# Mutating a nanobody against an Arthrobacter DUF3846 protein

The target is a DUF3846 domain-containing protein from an unclassified Arthrobacter.

Target sequence: MNTTYNALVVPARLTQPVRIEAVNTDMSALQKVLAGNVGSITGADWHVYLNDEGNRMPPNVRAEVLIREAGVDIEDCVHGAAVFLGLEGMFRNRTFRAI

Starting nanobody, numbered sequentially along the chain: QVQLQESGGGLVQPGGSLRLSCAASGSIRSIGNMGWYRQDPGKGRELVALIFASGRKAYAGSVKGRFTISRDNAKNTVYLEMSSLKPEDTAVYYCNAFIRLTEDRPEDFWGQGTQVTVSS

Co-folded model of the target and the binder:
Amino acid sequence: MNTTYNALVVPARLTQPVRIEAVNTDMSALQKVLAGNVGSITGADWHVYLNDEGNRMPPNVRAEVLIREAGVDIEDCVHGAAVFLGLEGMFRNRTFRAI
Amino acid sequence: QVQLQESGGGLVQPGGSLRLSCAASGSIRSIGNMGWYRQDPGKGRELVALIFASGRKAYAGSVKGRFTISRDNAKNTVYLEMSSLKPEDTAVYYCNAFIRLTEDRPEDFWGQGTQVTVSS
């Protein structure tokens, strides 16, 4: 079964660019990319995997903006890297500002 | 095999309160986040509230301050306490859980939905 998807990978550090790459969504692969426990938020036509260890990771301002623009208010802000699937439909109709 | 069973929906007047429950059962290795989504006719599902395995919570901006999510891990159950209900909260509410059965591939599971109607 193929679990690899083209995803928007949003690193926490601003010195690392947001990138599109193929990402395996098996738990071991996600834990490696996210460096820890995996949380999942599902939207109508999008999905995000994010780190679920809270303030042990650097804040991720870019991922927080994307999640809040989707109408979601997450407790203790977004930390660590985030992996977004299905963004083409959601974010093609919005202006994404560089941070 | 996993089943999510919602309960607690119904008809309530504006300003009223309801408590939704959703219990997960079946062959479950672990549960990550659990949550509630809702759907108006002709629209996609929108997140209402989510509680991560860590205990962190997320809310749609439209319900923050009025709804409270919680979970009981011993019962694999998530709750949504809904207060100050408005007519625009009328929807089918779906339980969601990010569940790992016995393999390295967690997936989202969904309940069948419970109707909440807020009407005079």

All structures and outcomes here come from a structural model, so they are plausible predictions that have not been verified by experiment.

## Round 1

In the nanobody's CDR3, phenylalanine 98 was changed to tyrosine and arginine 105 to isoleucine. Phe98 had packed against target Val38, Ser40 and Tyr49, while Arg105 touched Thr3 and formed a salt bridge with Asp26.

Predicted binding was weaker, so the starting sequence remained the working design. Tyr98 kept only Val38, and Ile105 found no steady partner. Either the reduced packing or the missing charge pair could have been responsible.

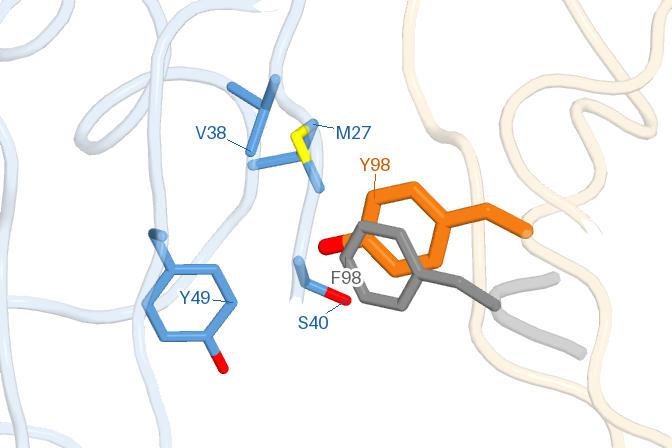
Phenylalanine 98 to tyrosine, with the old side chain gray, the new one orange, and target Met27, Val38, Ser40 and Tyr49 blue. The close-ups each come from a single predicted structure, whose polar contacts are dashed; only those that persist from model to model count as bonds in the text.

## Round 2

Asparagine 33 went to arginine in CDR1, arginine 56 to glutamate in CDR2, and aspartate 104 to leucine. The original residues had hydrogen-bonded to the target backbone at Ser40, Cys77 and Met27, respectively.

The variant was expected to be a far weaker binder, and it could not be placed reliably. One suspect was Glu56, which would bring negative charge toward the target's acidic loops.

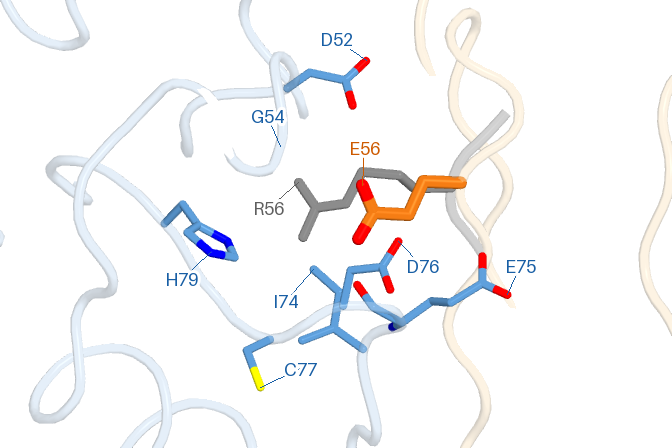
Arginine 56 to glutamate, overlaid on the earlier pose near target Asp52, Glu75, Asp76 and Cys77.

## Round 3

The mutations were alanine 53 to arginine, alanine 58 to tyrosine and aspartate 104 to asparagine. Ala58, in CDR2, had rested on target Ile74, while positions 53 and 104 bonded through their backbones to Asp52 and Met27.

This combination was predicted to be advantageous and became the working design. Tyr58 reached target Ile41 and Asp76, Arg53 kept the backbone bond, and Asn104 had no steady contact. Binder Tyr59 switched its backbone pairing from Asp73 to Glu75. The larger ring at 58 may have filled space, and the added net positive charge may have suited the acidic target.

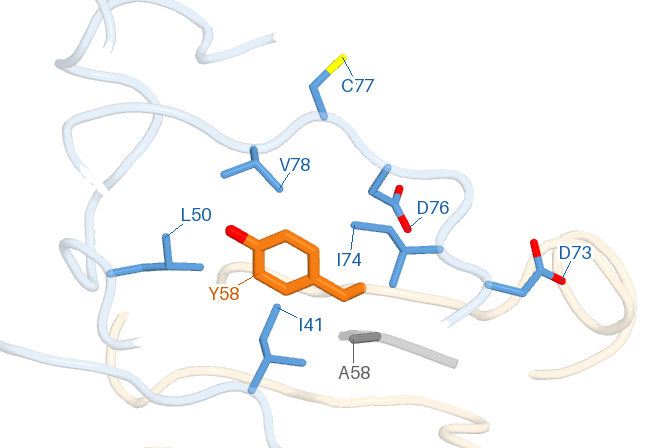
Alanine 58 to tyrosine, among target Ile41, Ile74 and Asp76.

## Round 4

Arginine 53 and tyrosine 58 each went back to alanine, giving up the side chain at 53 and the ring against target Ile41 and Asp76. Aspartate 108, a CDR3 residue hydrogen-bonded to Thr42, went to phenylalanine.

The variant scored below the working design. The pose shifted, Ala58 returned to target Ile74, and binder Ser54 lost part of its hold on Asp52. Phe108 packed on Ser40 and His47, but any benefit was apparently outweighed by the reversions.

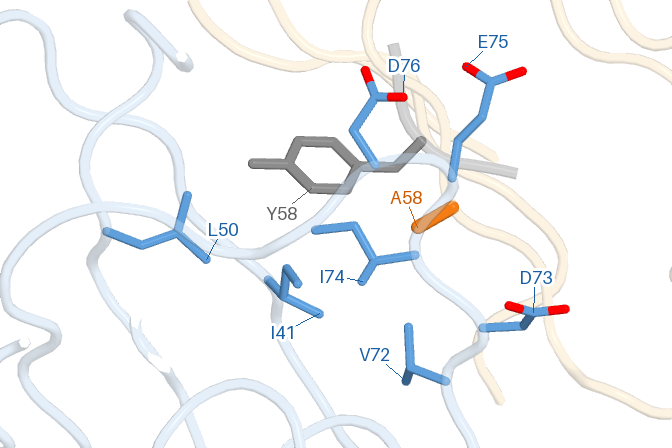
Tyrosine 58 to alanine, near target Ile41, Ile74 and Asp76.

## Round 5

Next came phenylalanine 52 to serine, tyrosine 59 to glutamate and arginine 105 to leucine. Phe52, in CDR2, had covered target Gly39, Leu50 and Asp52. Tyr59 bonded through its backbone to Glu75 and Asp76, and Arg105 now met Tyr5 and Thr25.

The set was predicted to be severely damaging, and no dependable pose emerged. Removing a central ring and putting an acid beside an acidic loop were both plausible causes.

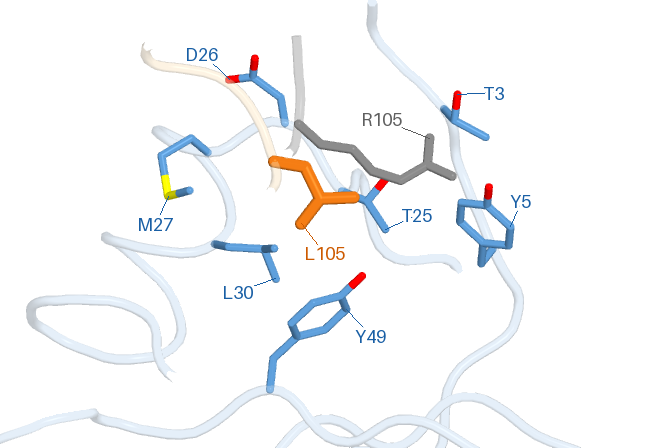
Arginine 105 to leucine, near target Tyr5, Thr25 and Asp26.

## Round 6

The same CDR2 positions were varied, phenylalanine 52 to tyrosine and tyrosine 59 to valine. They had supplied the packing around target Leu50 and the backbone bonds to Glu75 and Asp76.

The model expected a weaker binder. Tyr52 gained a hydrogen bond to the target's Ser40 backbone but lost Leu50, so a polar contact may have been a poor exchange for hydrophobic packing. Val59 kept its backbone bonds, although binder Lys64 lost its salt bridge to Asp76.

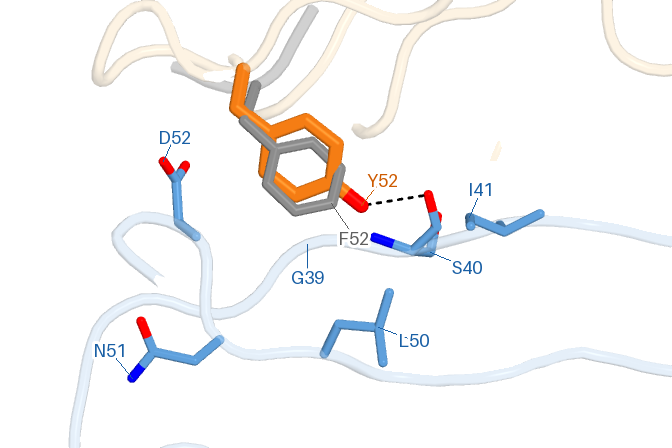
Phenylalanine 52 to tyrosine, beside target Gly39, Ser40, Leu50 and Asp52.

## Round 7

Within CDR2, leucine 50 went to tryptophan, serine 54 to aspartate and tyrosine 59 to arginine. Leu50 had packed on target Ile41, Ser54 had hydrogen-bonded to Asp52, and Tyr59 had paired with Glu75.

Together these were predicted to be neutral, and they were not kept. In a shifted pose, Trp50 added target Trp46 and Val72, Arg59 formed salt bridges with Asp73 and Glu75, and Asp54 moved to the Glu53–Asn55 stretch. The gains may have been offset by binder Asn33, Leu47 and Phe52 leaving their former partners.

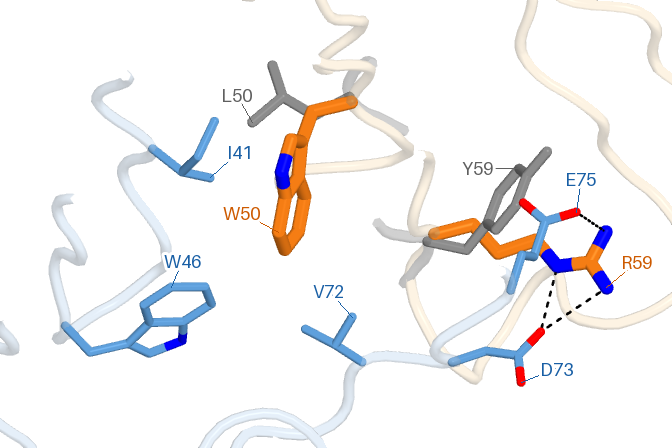
Tyrosine 59 to arginine and leucine 50 to tryptophan, with the old binder overlaid on the new pose, near target Ile41, Trp46, Val72, Asp73 and Glu75.

## Round 8

This round changed leucine 50 to lysine, arginine 53 to tyrosine and arginine 105 to lysine. The old residues had contacted target Ile41, Asp52, and Tyr5 with Thr25, respectively.

Predicted binding weakened. Lys50 only grazed Ser40 and Ile41, Lys105 hardly reached Thr3, and Tyr53 retained the backbone bond. A charged side chain was probably a poor replacement for leucine against the target's isoleucine.

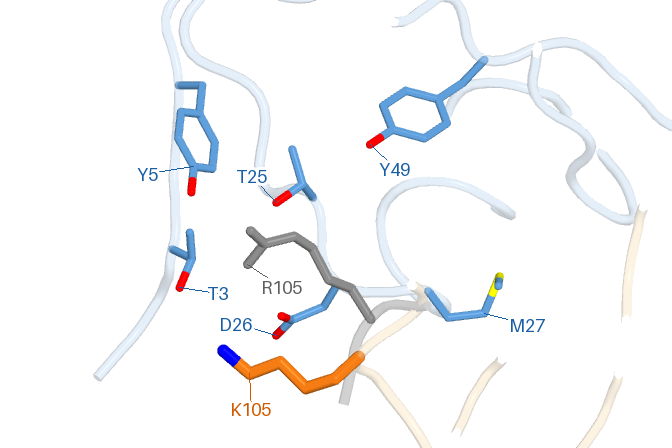
Arginine 105 to lysine, near target Thr3, Tyr5 and Thr25.

## Round 9

In CDR3, proline 106 went to alanine and aspartate 108 to tyrosine. Pro106 had lain against target Met27, and Asp108 had hydrogen-bonded to Thr42.

The pair scored above the working design and replaced it. Ala106 still touched Met27, while Tyr108 packed on target Ser40 and His47 and hydrogen-bonded to Ser40. A ring with a hydroxyl seemed well matched to this partly polar strand surface, though removing the proline may also have helped the loop settle.

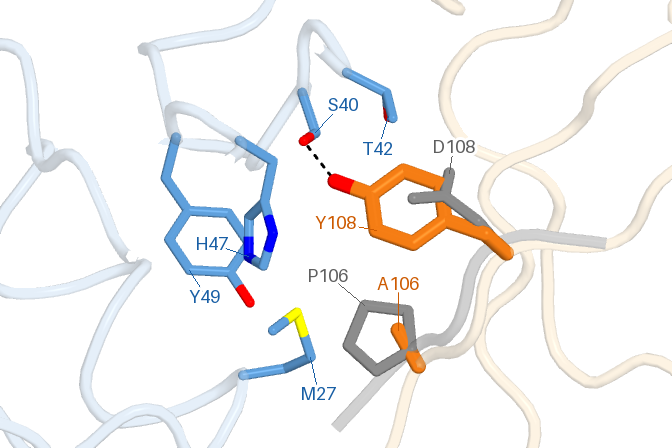
Aspartate 108 to tyrosine and proline 106 to alanine, beside target Met27, Ser40, Thr42 and His47.

## Round 10

Glycine 32, a CDR1 residue without a steady contact, went to asparagine. It was joined by leucine 50 to arginine, next to target Ile41, and tyrosine 108 to aspartate, next to Ser40 and His47.

The mutations were predicted to be deleterious. Asn32 and Arg50 bonded to the target backbone at Val38 and Ser40, and Asp108 returned to Thr42. These bonds apparently could not make up for the missing ring and the looser hold of binder Ser54 on Asp52.

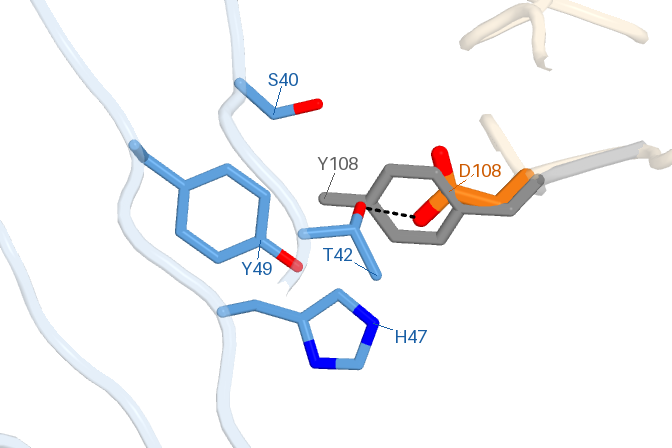
Tyrosine 108 to aspartate, near target Ser40, Thr42 and His47.

## Round 11

Arginine 56 went to glutamine, asparagine 96 to serine and glutamate 103 to tryptophan. Arg56 had hydrogen-bonded to target His79 and the Glu53 backbone and packed on Gly54. The two CDR3 residues only brushed the target, Asn96 at Thr42 and Glu103 at Met27 and Ser28.

Predicted binding was far weaker, with no trustworthy pose. Arg56 had the most contacts to lose, making it the leading suspect, but the other mutations could have disturbed CDR3.

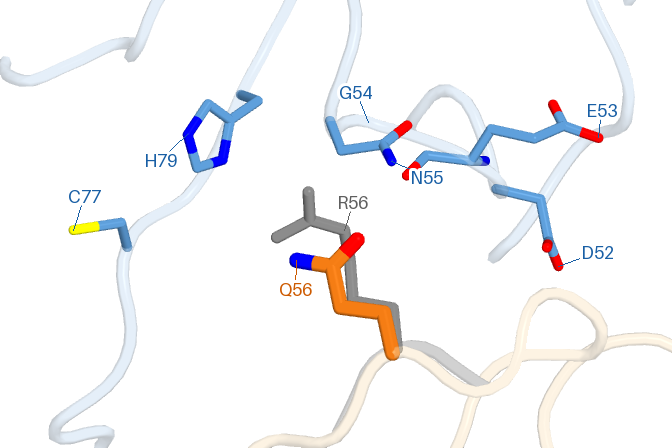
Arginine 56 to glutamine, overlaid on the earlier pose near target Glu53, Gly54 and His79.

## Round 12

The mutations were arginine 56 to tyrosine, tyrosine 59 to tryptophan and phenylalanine 98 to glycine. Arg56 had bridged target Glu53 and His79, Tyr59 had bonded to Glu75 and Asp76, and Phe98 had packed on Met27, Ser40 and Tyr49.

This variant scored far below the working design. The pose moved, and Trp59 paired with target Asp73. Tyr56 packed on Gly54, Asp76 and His79 without arginine's hydrogen bonds, while Gly98 lost contact, probably leaving a gap.

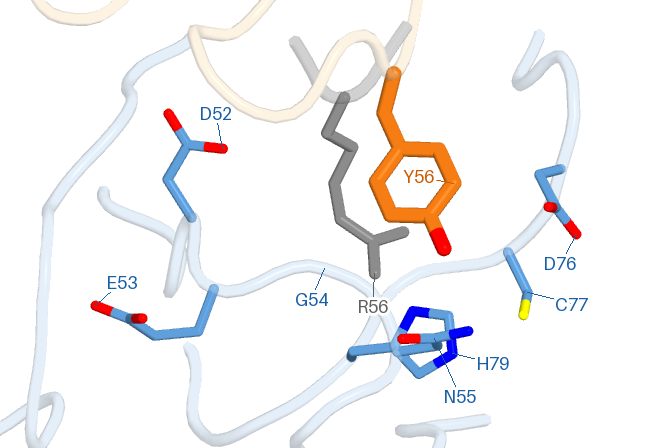
Arginine 56 to tyrosine, among target Gly54, Asp76 and His79.

## Round 13

Tyrosine 58 went to alanine, asparagine 104 to aspartate and alanine 106 to proline. Tyr58 had touched target Ile41, Ile74 and Asp76. Asn104 by now packed on Asp26 and hydrogen-bonded to Met27 and Ser28, and Ala106 rested on Met27.

A much weaker binder was expected. In the shifted pose, Ala58 kept only Ile74, and both Asp104 and Pro106 contacted only Met27. As in round 4, binder Ser54 loosened from Asp52, suggesting that Tyr58 helped to seat CDR2.

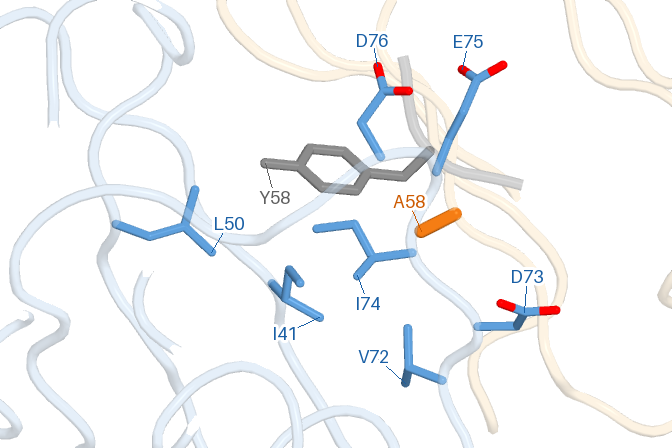
Tyrosine 58 to alanine, beside target Ile41, Ile74 and Asp76.

## Round 14

Arginine 53 went to serine, arginine 56 to proline and tyrosine 59 to phenylalanine. Arg53 and Tyr59 had bonded through their backbones to target Asp52 and to Glu75 and Asp76, whereas Arg56 reached Glu53, Gly54 and His79.

The changes were predicted to be damaging. Ser53 added a hydrogen bond to Asp52 and Phe59 preserved its bonds, but Pro56 only skimmed the target loop. The lost reach at 56, or the removal of positive charge near an acidic surface, likely mattered.

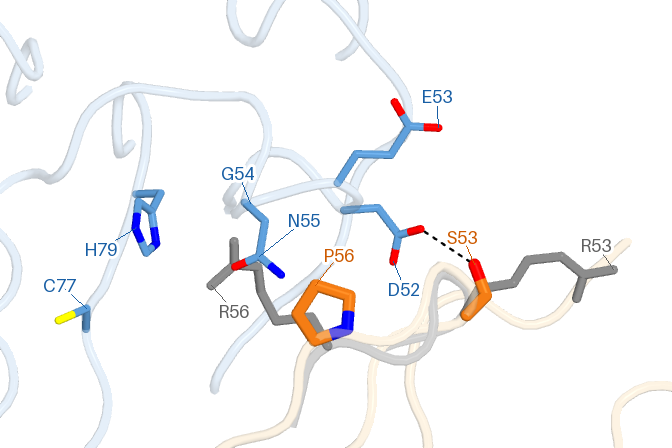
Arginine 56 to proline and arginine 53 to serine, near target Asp52, Glu53, Gly54 and His79.

## Round 15

Tyrosine 59 to phenylalanine was combined with phenylalanine 98 to methionine and alanine 106 to phenylalanine. Tyr59 had bonded to target Glu75 and Asp76, Phe98 had packed on Met27, Ser40 and Tyr49, and Ala106 had touched only Met27.

Predicted binding was stronger, and this became the working design. Phe106 spread across target Met27, Leu30 and Tyr49, while Met98 made only glancing contacts and Phe59 kept its backbone bonds. Binder Tyr108 gained a hydrogen bond to Tyr49. The ring at 106 probably took over and extended the hydrophobic packing once supplied by position 98.

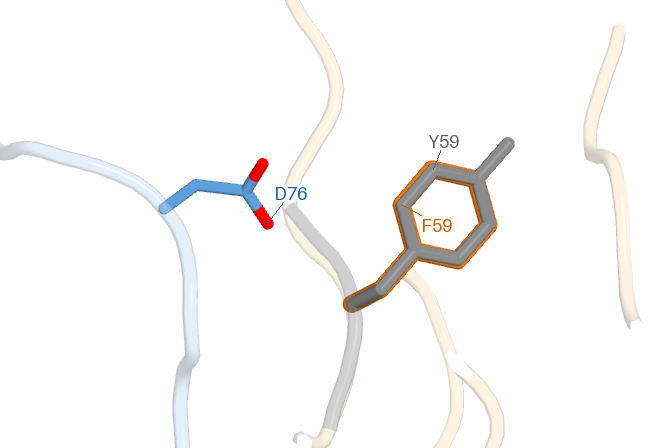
Tyrosine 59 to phenylalanine, next to target Asp76.

## Round 16

Tyrosine 58 went to alanine, phenylalanine 59 to tyrosine and asparagine 104 to aspartate. Tyr58 had packed on target Ile41 and Asp76, Phe59 had bonded to Glu75 and Asp76, and Asn104 had engaged Asp26, Met27 and Ser28.

The variant scored below the working design. The pose again shifted, with Ala58 on target Ile74 and Tyr59 paired with Asp73. Asp104 kept its hydrogen bonds but sat close to the like charge of Asp26, so repulsion may have compounded the loss of the ring.

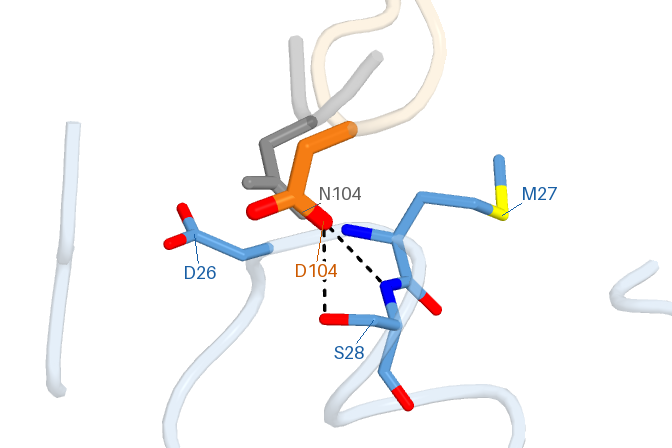
Asparagine 104 to aspartate, beside target Asp26, Met27 and Ser28.

## The final design

The best design was that of round 15, which carried the mutations retained from rounds 3 and 9. It had a confidently modelled interface and was expected to be a far stronger binder than the start.

Final sequence: QVQLQESGGGLVQPGGSLRLSCAASGSIRSIGNMGWYRQDPGKGRELVALIFRSGRKYFAGSVKGRFTISRDNAKNTVYLEMSSLKPEDTAVYYCNAMIRLTENRFEYFWGQGTQVTVSS

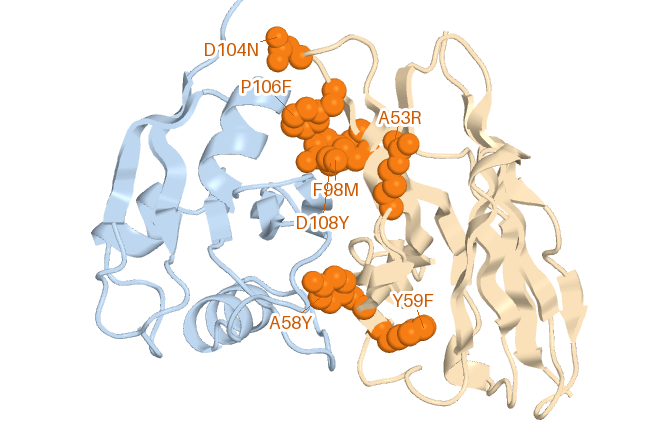
The final complex, with the target pale blue, the binder pale orange, and side chains that differ from the start as orange spheres.

## What the target wants

Because mutations came in groups, individual preferences remain inferences. The predictions favored aromatic packing at several binder positions: Phe52 over target Gly39 and Leu50, Tyr58 against Ile41 and Asp76, Phe106 on Met27, Leu30 and Tyr49, and Tyr108 on Ser40 and His47. Binder position 50 suited a hydrophobic residue against Ile41, and position 98 tolerated methionine when Phe106 was present.

Around that packing, the favored polar residues were binder Asn33 at target Ser40, Ser54 at Asp52, Arg56 at Asn55 and His79, Lys64 at Asp76, and uncharged Asn104 beside Asp26. Positions 53 and 59 made their contacts mainly through the backbone.

The predictions argued against shrinking Tyr58, replacing Arg56, or putting lysine or arginine at 50. Every variant lacking Arg105 also scored lower, although that residue had no steady contact in the final model. Apart from Asp54 in a neutral combination, introduced acids appeared only in lower-scoring variants, so they are best avoided at binder positions 56, 59, 104 and 108.